Computed substitutions in a nanobody against a bAvd-like domain-containing protein

The target is a bAvd-like domain-containing protein from Gammaproteobacteria, and the binder is a nanobody; residues are numbered sequentially along each chain as shown.

Target sequence: MSRQYRDAIISSEQMQIIKKFDTVVNYIYPIMQNAPRVHAVLRDKIINALFEQVDLFIKAGKSGQKSKLYLCDAGLANLRYLIRFATKSAQKIFTPRQHAVALTRISECGSMLNSWINKSK

Starting nanobody sequence: EVQLQASGGGLVQAGGSLRLSCAASRSISGFFGMGWYRQAPGKQRELVASIFLNGMIIYPDSVKGRFAISRDNAENTVYLQMNSLKPEDTAVYYCNTYVYKLGNFWGQGTQVTVSS

The structures and effects reported here are all computed by a structural model rather than measured, and they are best read as likely but unverified.

Round 1 tests Y98F + K101R in CDR3. The binder's Y98 packs against target D44, I47 and N48, and its side chain hydrogen-bonds to N48 and to the backbone of D44. K101 reaches N48 only through its own backbone. The double variant is predicted to bind worse, and the starting design remains the incumbent. F98 keeps the packing but loses both hydrogen bonds, while R101 keeps its backbone bond. The missing hydroxyl is the likelier cost, though the pair is not separated.

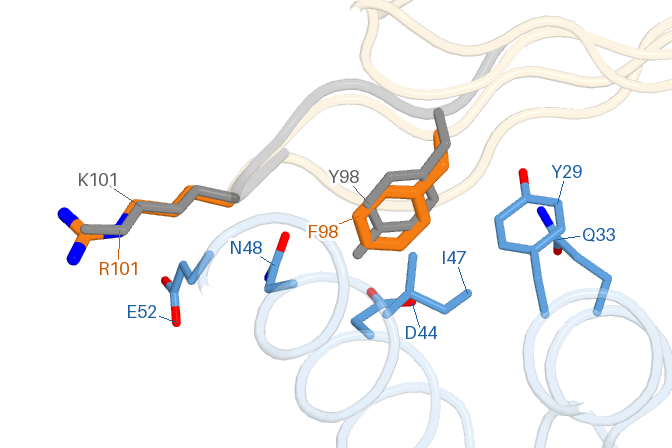
Close-up of Y98F + K101R beside target residues D44, I47 and N48, with the old side chains in gray, the new ones in orange and the target's residues in blue. Dashes in these pictures mark polar contacts in a single prediction; a bond that most other predictions lack is treated as absent in the text.

Round 2 turns to Y100→I, also in CDR3. Y100 packs on target N48, F51 and E52 and hydrogen-bonds to E52. Predicted binding is greatly reduced, and the substitution is dropped. The model gives no reliable placement for the variant, so its new contacts cannot be read. Isoleucine has neither the ring nor the hydroxyl of tyrosine and cannot replace the bond to E52, which probably contributes to the loss.

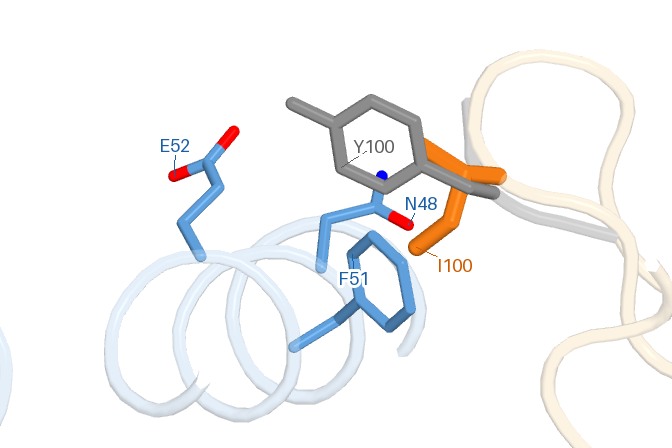
Close-up of Y100→I, laid onto the earlier design's pose, with target residues N48, F51 and E52.

Round 3 changes CDR1 with F32→T. In the incumbent, F32 packs on target F51. The variant ranks lower, and F32 stays. T32 still touches F51, and the binder's F52 now reaches F51 too, but Y100 loses its contact there. A smaller, more polar side chain probably makes a weaker partner for an aromatic residue.

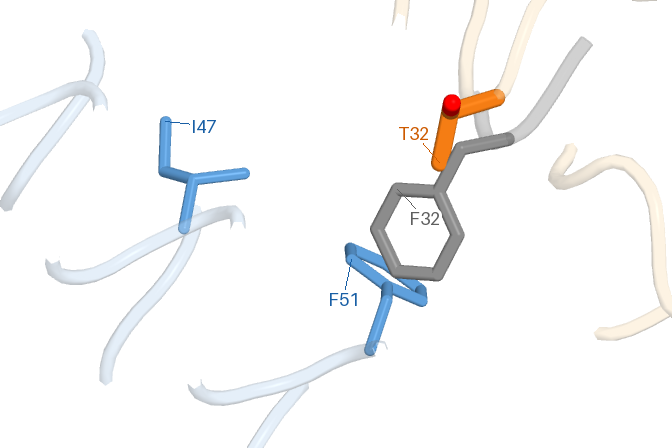
Close-up of F32→T with target residues I47 and F51.

In round 4 the substitution is G103→E, in CDR3, where the glycine has only slight contact with target D44. The variant is predicted to bind far worse, so the incumbent is unchanged. No trustworthy pose emerges for E103. Placing a negative charge near an acidic residue plausibly causes repulsion, and glutamate is also much larger than glycine.

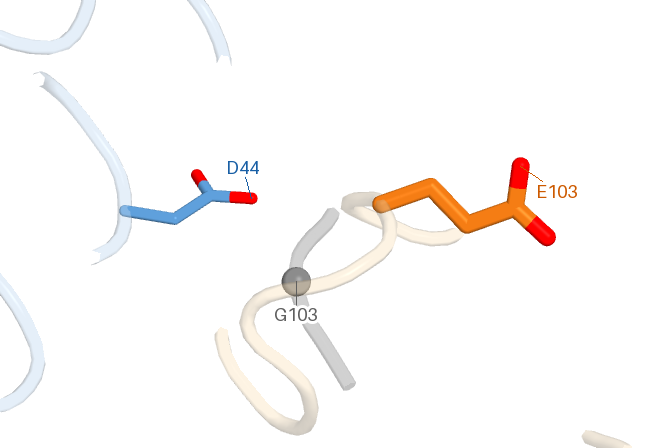
Close-up of G103→E, laid onto the earlier design's pose, with target residue D44.

Round 5 combines S50W in CDR2 with K101V in CDR3. S50 lies at the edge of target Y29, and K101 makes its backbone hydrogen bond to N48. Predicted binding falls sharply, and neither substitution is kept. The model does not settle on a dependable interface. Tryptophan's bulk may be hard to accommodate at position 50, but the two effects cannot be told apart.

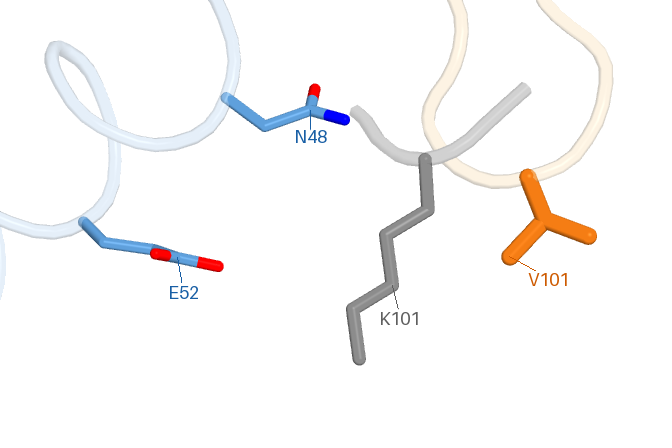
Close-up of K101→V, laid onto the earlier design's pose, with target residues N48 and E52.

Round 6 makes a single CDR2 substitution, N54→R. The asparagine makes only marginal contact with target D22. With arginine, predicted binding is improved, and this variant becomes the incumbent. R54 now packs on the target's own V54. Its longer side chain, carrying a positive charge into the neighborhood of acidic D22, is a reasonable explanation.

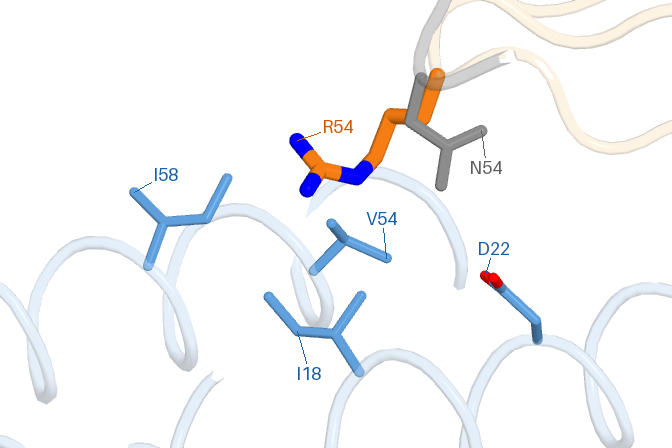
Close-up of N54→R with target residues I18, D22, V54 and I58.

Round 7 pairs F32Y in CDR1 with I58N in CDR2. In the new incumbent, F32 packs on target Y29, I47 and F51, while I58 packs on N26 and P30. The pair ranks lower and is not carried forward. Y32 keeps only F51; N58 gains a hydrogen bond to the backbone of N26 but loses P30. Framework R45 gains hydrogen bonds at Q33 and N34, yet these do not rescue the design. Lost nonpolar packing is a likely reason, with the shares of the two substitutions unknown.

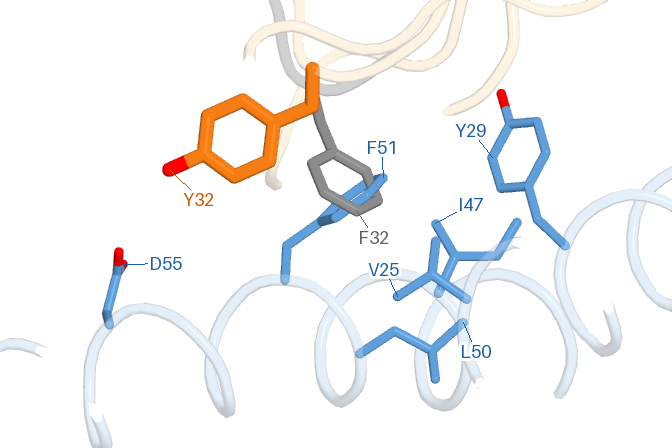
Close-up of F32→Y with target residues Y29, I47 and F51.

Round 8 joins F32Y to F52N in CDR2. F32 has the contacts just described, and F52 packs on target V25 and Y29. This combination is predicted to bind far worse, leaving the incumbent in place. Y32 again touches only F51, and N52 exchanges its packing for a hydrogen bond to D22. Contacts from M56, I58 and K101 also thin out. Replacing an aromatic side chain with a small polar one probably weakens the nonpolar contact, although the pair is not resolved.

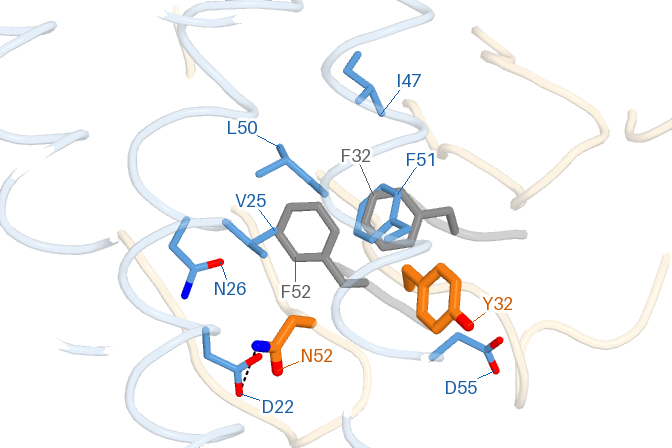
Close-up of F32Y + F52N with target residues D22, V25 and F51.

Round 9 tries F32→E alone, against the same F32 packing on target Y29, I47 and F51. Predicted binding is reduced, and phenylalanine is retained. E32 touches only F51. F52 gains contact with F51 while Y100 loses it, and R45 gains a bond to the backbone of Q33. A charged side chain is likely a poor match for these largely nonpolar neighbors.

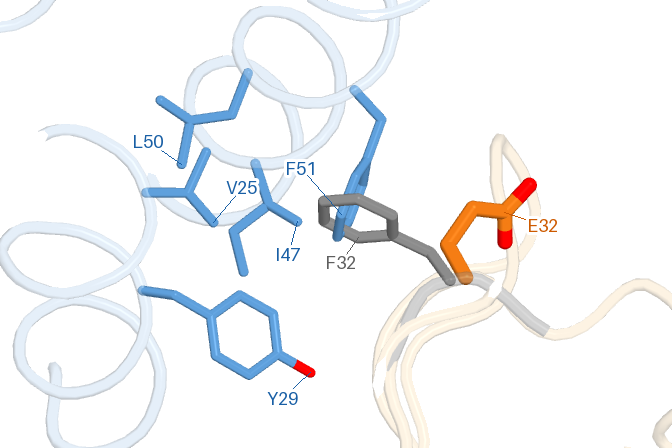
Close-up of F32→E with target residues Y29, I47 and F51.

Round 10 combines F32M in CDR1 with N104Q in CDR3. F32 still covers target Y29, I47 and F51; N104 hydrogen-bonds to Q33. The double variant is predicted to bind better and replaces the incumbent. M32 packs on V25, Y29, L50 and F51, and Q104 now bonds to both Q33 and R43. Some contacts from Y37, M56 and I58 shift or disappear. Methionine's flexible, nonpolar chain and glutamine's extra length plausibly help, but the gain belongs to the pair.

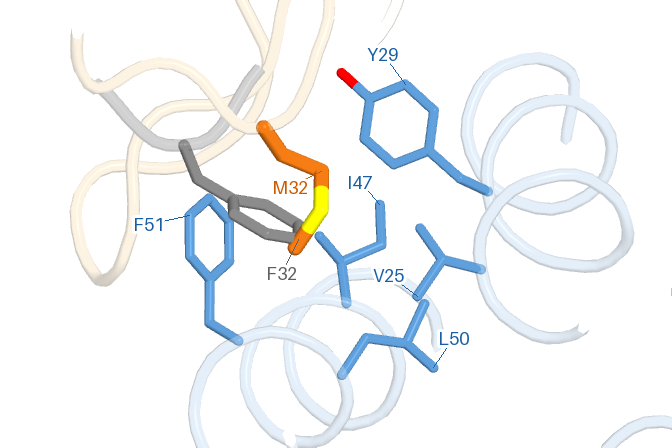
Close-up of F32→M with target residues V25, Y29, L50 and F51.

Round 11 tests M32Y + G33I, neighbors in CDR1. M32 has the packing just gained, and G33 makes a backbone hydrogen bond to target Y29. The variant ranks far lower, so both incumbent residues stay. Y32 bonds to D22 and packs on V25, F51 and V54; I33 packs on Y29 and F51 without the backbone bond. The whole pose shifts. Added bulk at position 33 may be responsible, but this pair alone cannot show it.

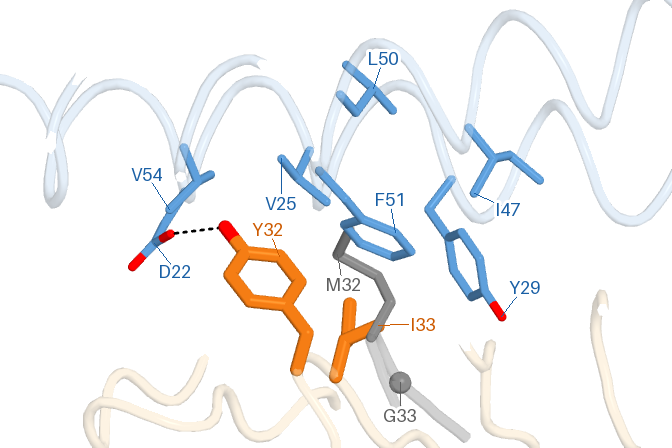
Close-up of M32Y + G33I with target residues D22, Y29, F51 and V54.

Round 12 makes G33→I by itself, replacing the glycine whose backbone bonds to target Y29. Predicted binding is again greatly reduced, and the glycine is kept. I33 packs on Y29 and F51, but the backbone bond is gone and M32 loses Y29 and L50. This isolates G33I as damaging in its own right, probably because the larger side chain displaces better contacts.

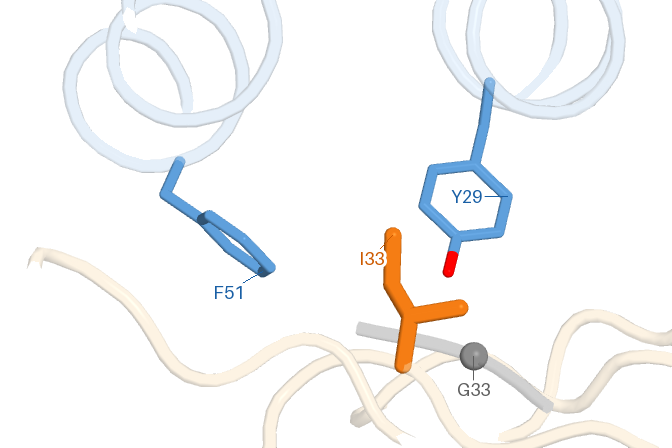
Close-up of G33→I with target residues Y29 and F51.

Round 13 makes three CDR3 substitutions, T97A + Y100E + G103T. T97 bonds to target Q33 through its backbone, Y100 packs on N48, F51 and E52 and bonds to E52, and G103 lies at the edge of D44. The triple variant is predicted to bind far worse and is set aside. Its placement is too uncertain to read contacts. Repulsion between E100 and acidic E52 is one plausible cause, but the three are not separated.

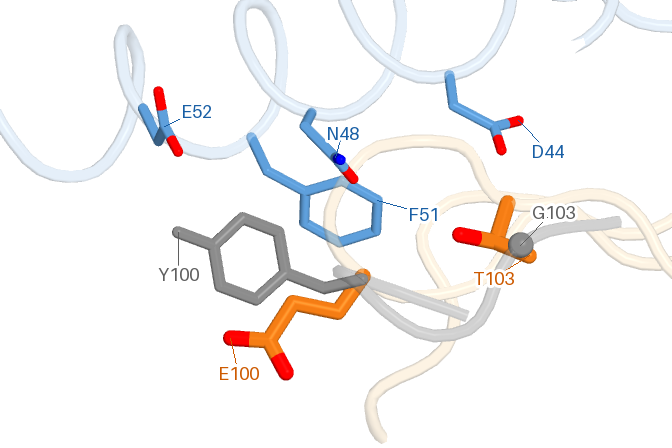
Close-up of Y100E + G103T, laid onto the earlier design's pose, with target residues D44, N48, F51 and E52.

Round 14 brings together S50D and F52M in CDR2 and Y100F in CDR3. S50 has no lasting target contact, F52 packs on target V25, N26, Y29 and P30, and Y100 keeps its packing and its bond to E52. Predicted binding drops steeply, and the incumbent holds. The model offers no reliable pose. F100 lacks the hydroxyl needed for the E52 bond, a likely cost, but blame cannot be assigned among the three.

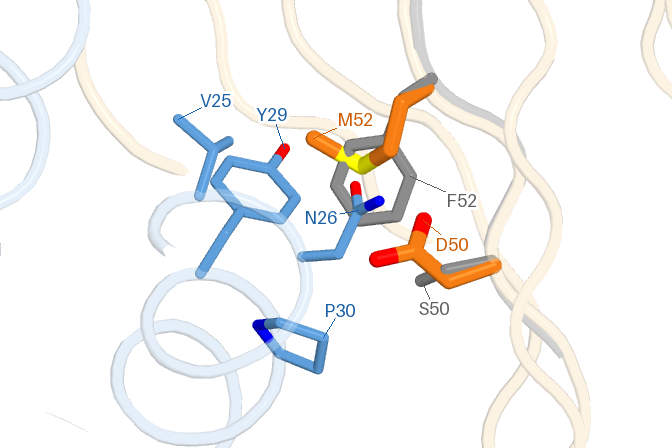
Close-up of F52M + S50D, laid onto the earlier design's pose, with target residues V25, N26, Y29 and P30.

Round 15 combines F31W in CDR1 with R54H and M56V in CDR2. F31 has no steady target contact; R54 packs on target I18 and forms a salt bridge with D22; M56 packs on N26. The trio ranks far lower and is rejected. No dependable contacts can be assigned to it. Histidine is less reliably charged than arginine, so a weakened salt bridge may contribute, without being shown as the sole cause.

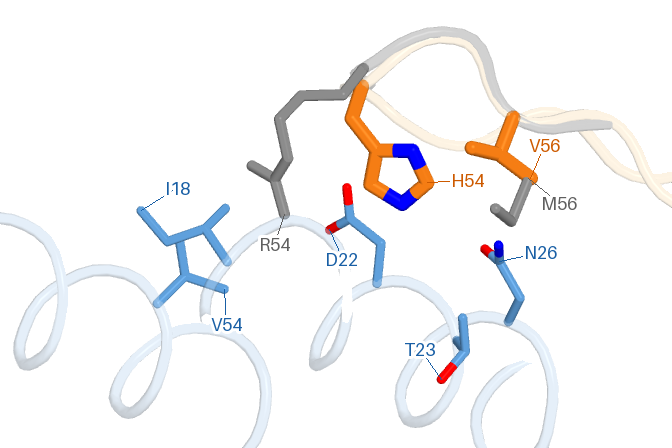
Close-up of R54H + M56V, laid onto the earlier design's pose, with target residues I18, D22 and N26.

Round 16 tests S50N + M56S + I57T, all in CDR2. Neither S50 nor I57 has a steady target contact, while M56 packs on target N26. Predicted binding is improved, and the triple variant becomes the incumbent. N50 packs on Y29, S56 hydrogen-bonds to N26, and T57 still touches nothing consistently. R54 gains packing on D22 and I58 regains P30, though F52 loses P30. Better polar matching at N26 is a plausible contribution, but the credit is shared.

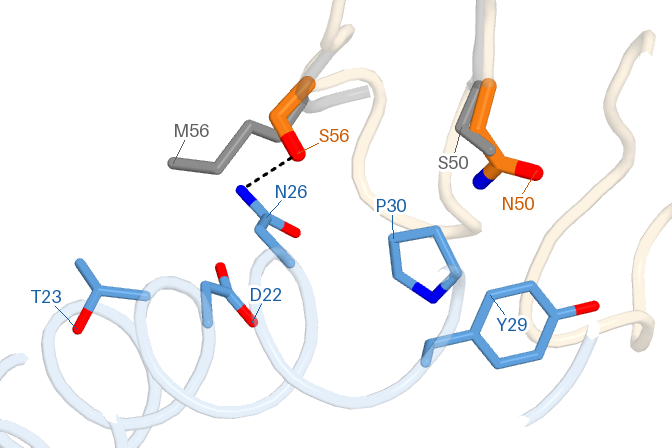
Close-up of M56S + S50N with target residues D22, N26, Y29 and P30.

The variant from round 16 is the best design overall, and it is predicted to bind far better than the starting nanobody.

Final nanobody sequence: EVQLQASGGGLVQAGGSLRLSCAASRSISGFMGMGWYRQAPGKQRELVANIFLRGSTIYPDSVKGRFAISRDNAENTVYLQMNSLKPEDTAVYYCNTYVYKLGQFWGQGTQVTVSS

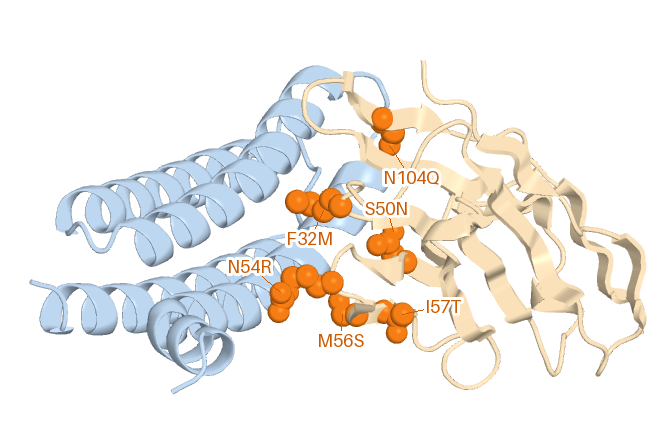
The whole final complex, with the target in pale blue, the binder in pale orange and the side chains that differ from the start as orange spheres.

Taken together, the predictions favor a binder that presents a nonpolar side chain at position 32 to target V25, Y29, L50 and F51. Methionine appears in the improved pair, whereas threonine and glutamate each fare worse alone; tyrosine appears only in losing combinations. Position 33 should stay glycine. In CDR2, arginine at 54 suits acidic D22, and the aromatic F52 and nonpolar I58 are worth keeping, though their replacements were tested only alongside others. N50 and S56 belong to a favorable set whose individual effects remain open. In CDR3, Y100 needs both its ring for packing and its hydroxyl for E52; isoleucine alone is strongly unfavorable. Y98 probably needs its hydroxyl for D44 and N48, and Q104 offers polar contacts to Q33 and R43. The clearest things to avoid are bulk at position 33, glutamate at position 103 near D44, and polar or charged replacements that give up packing at position 32.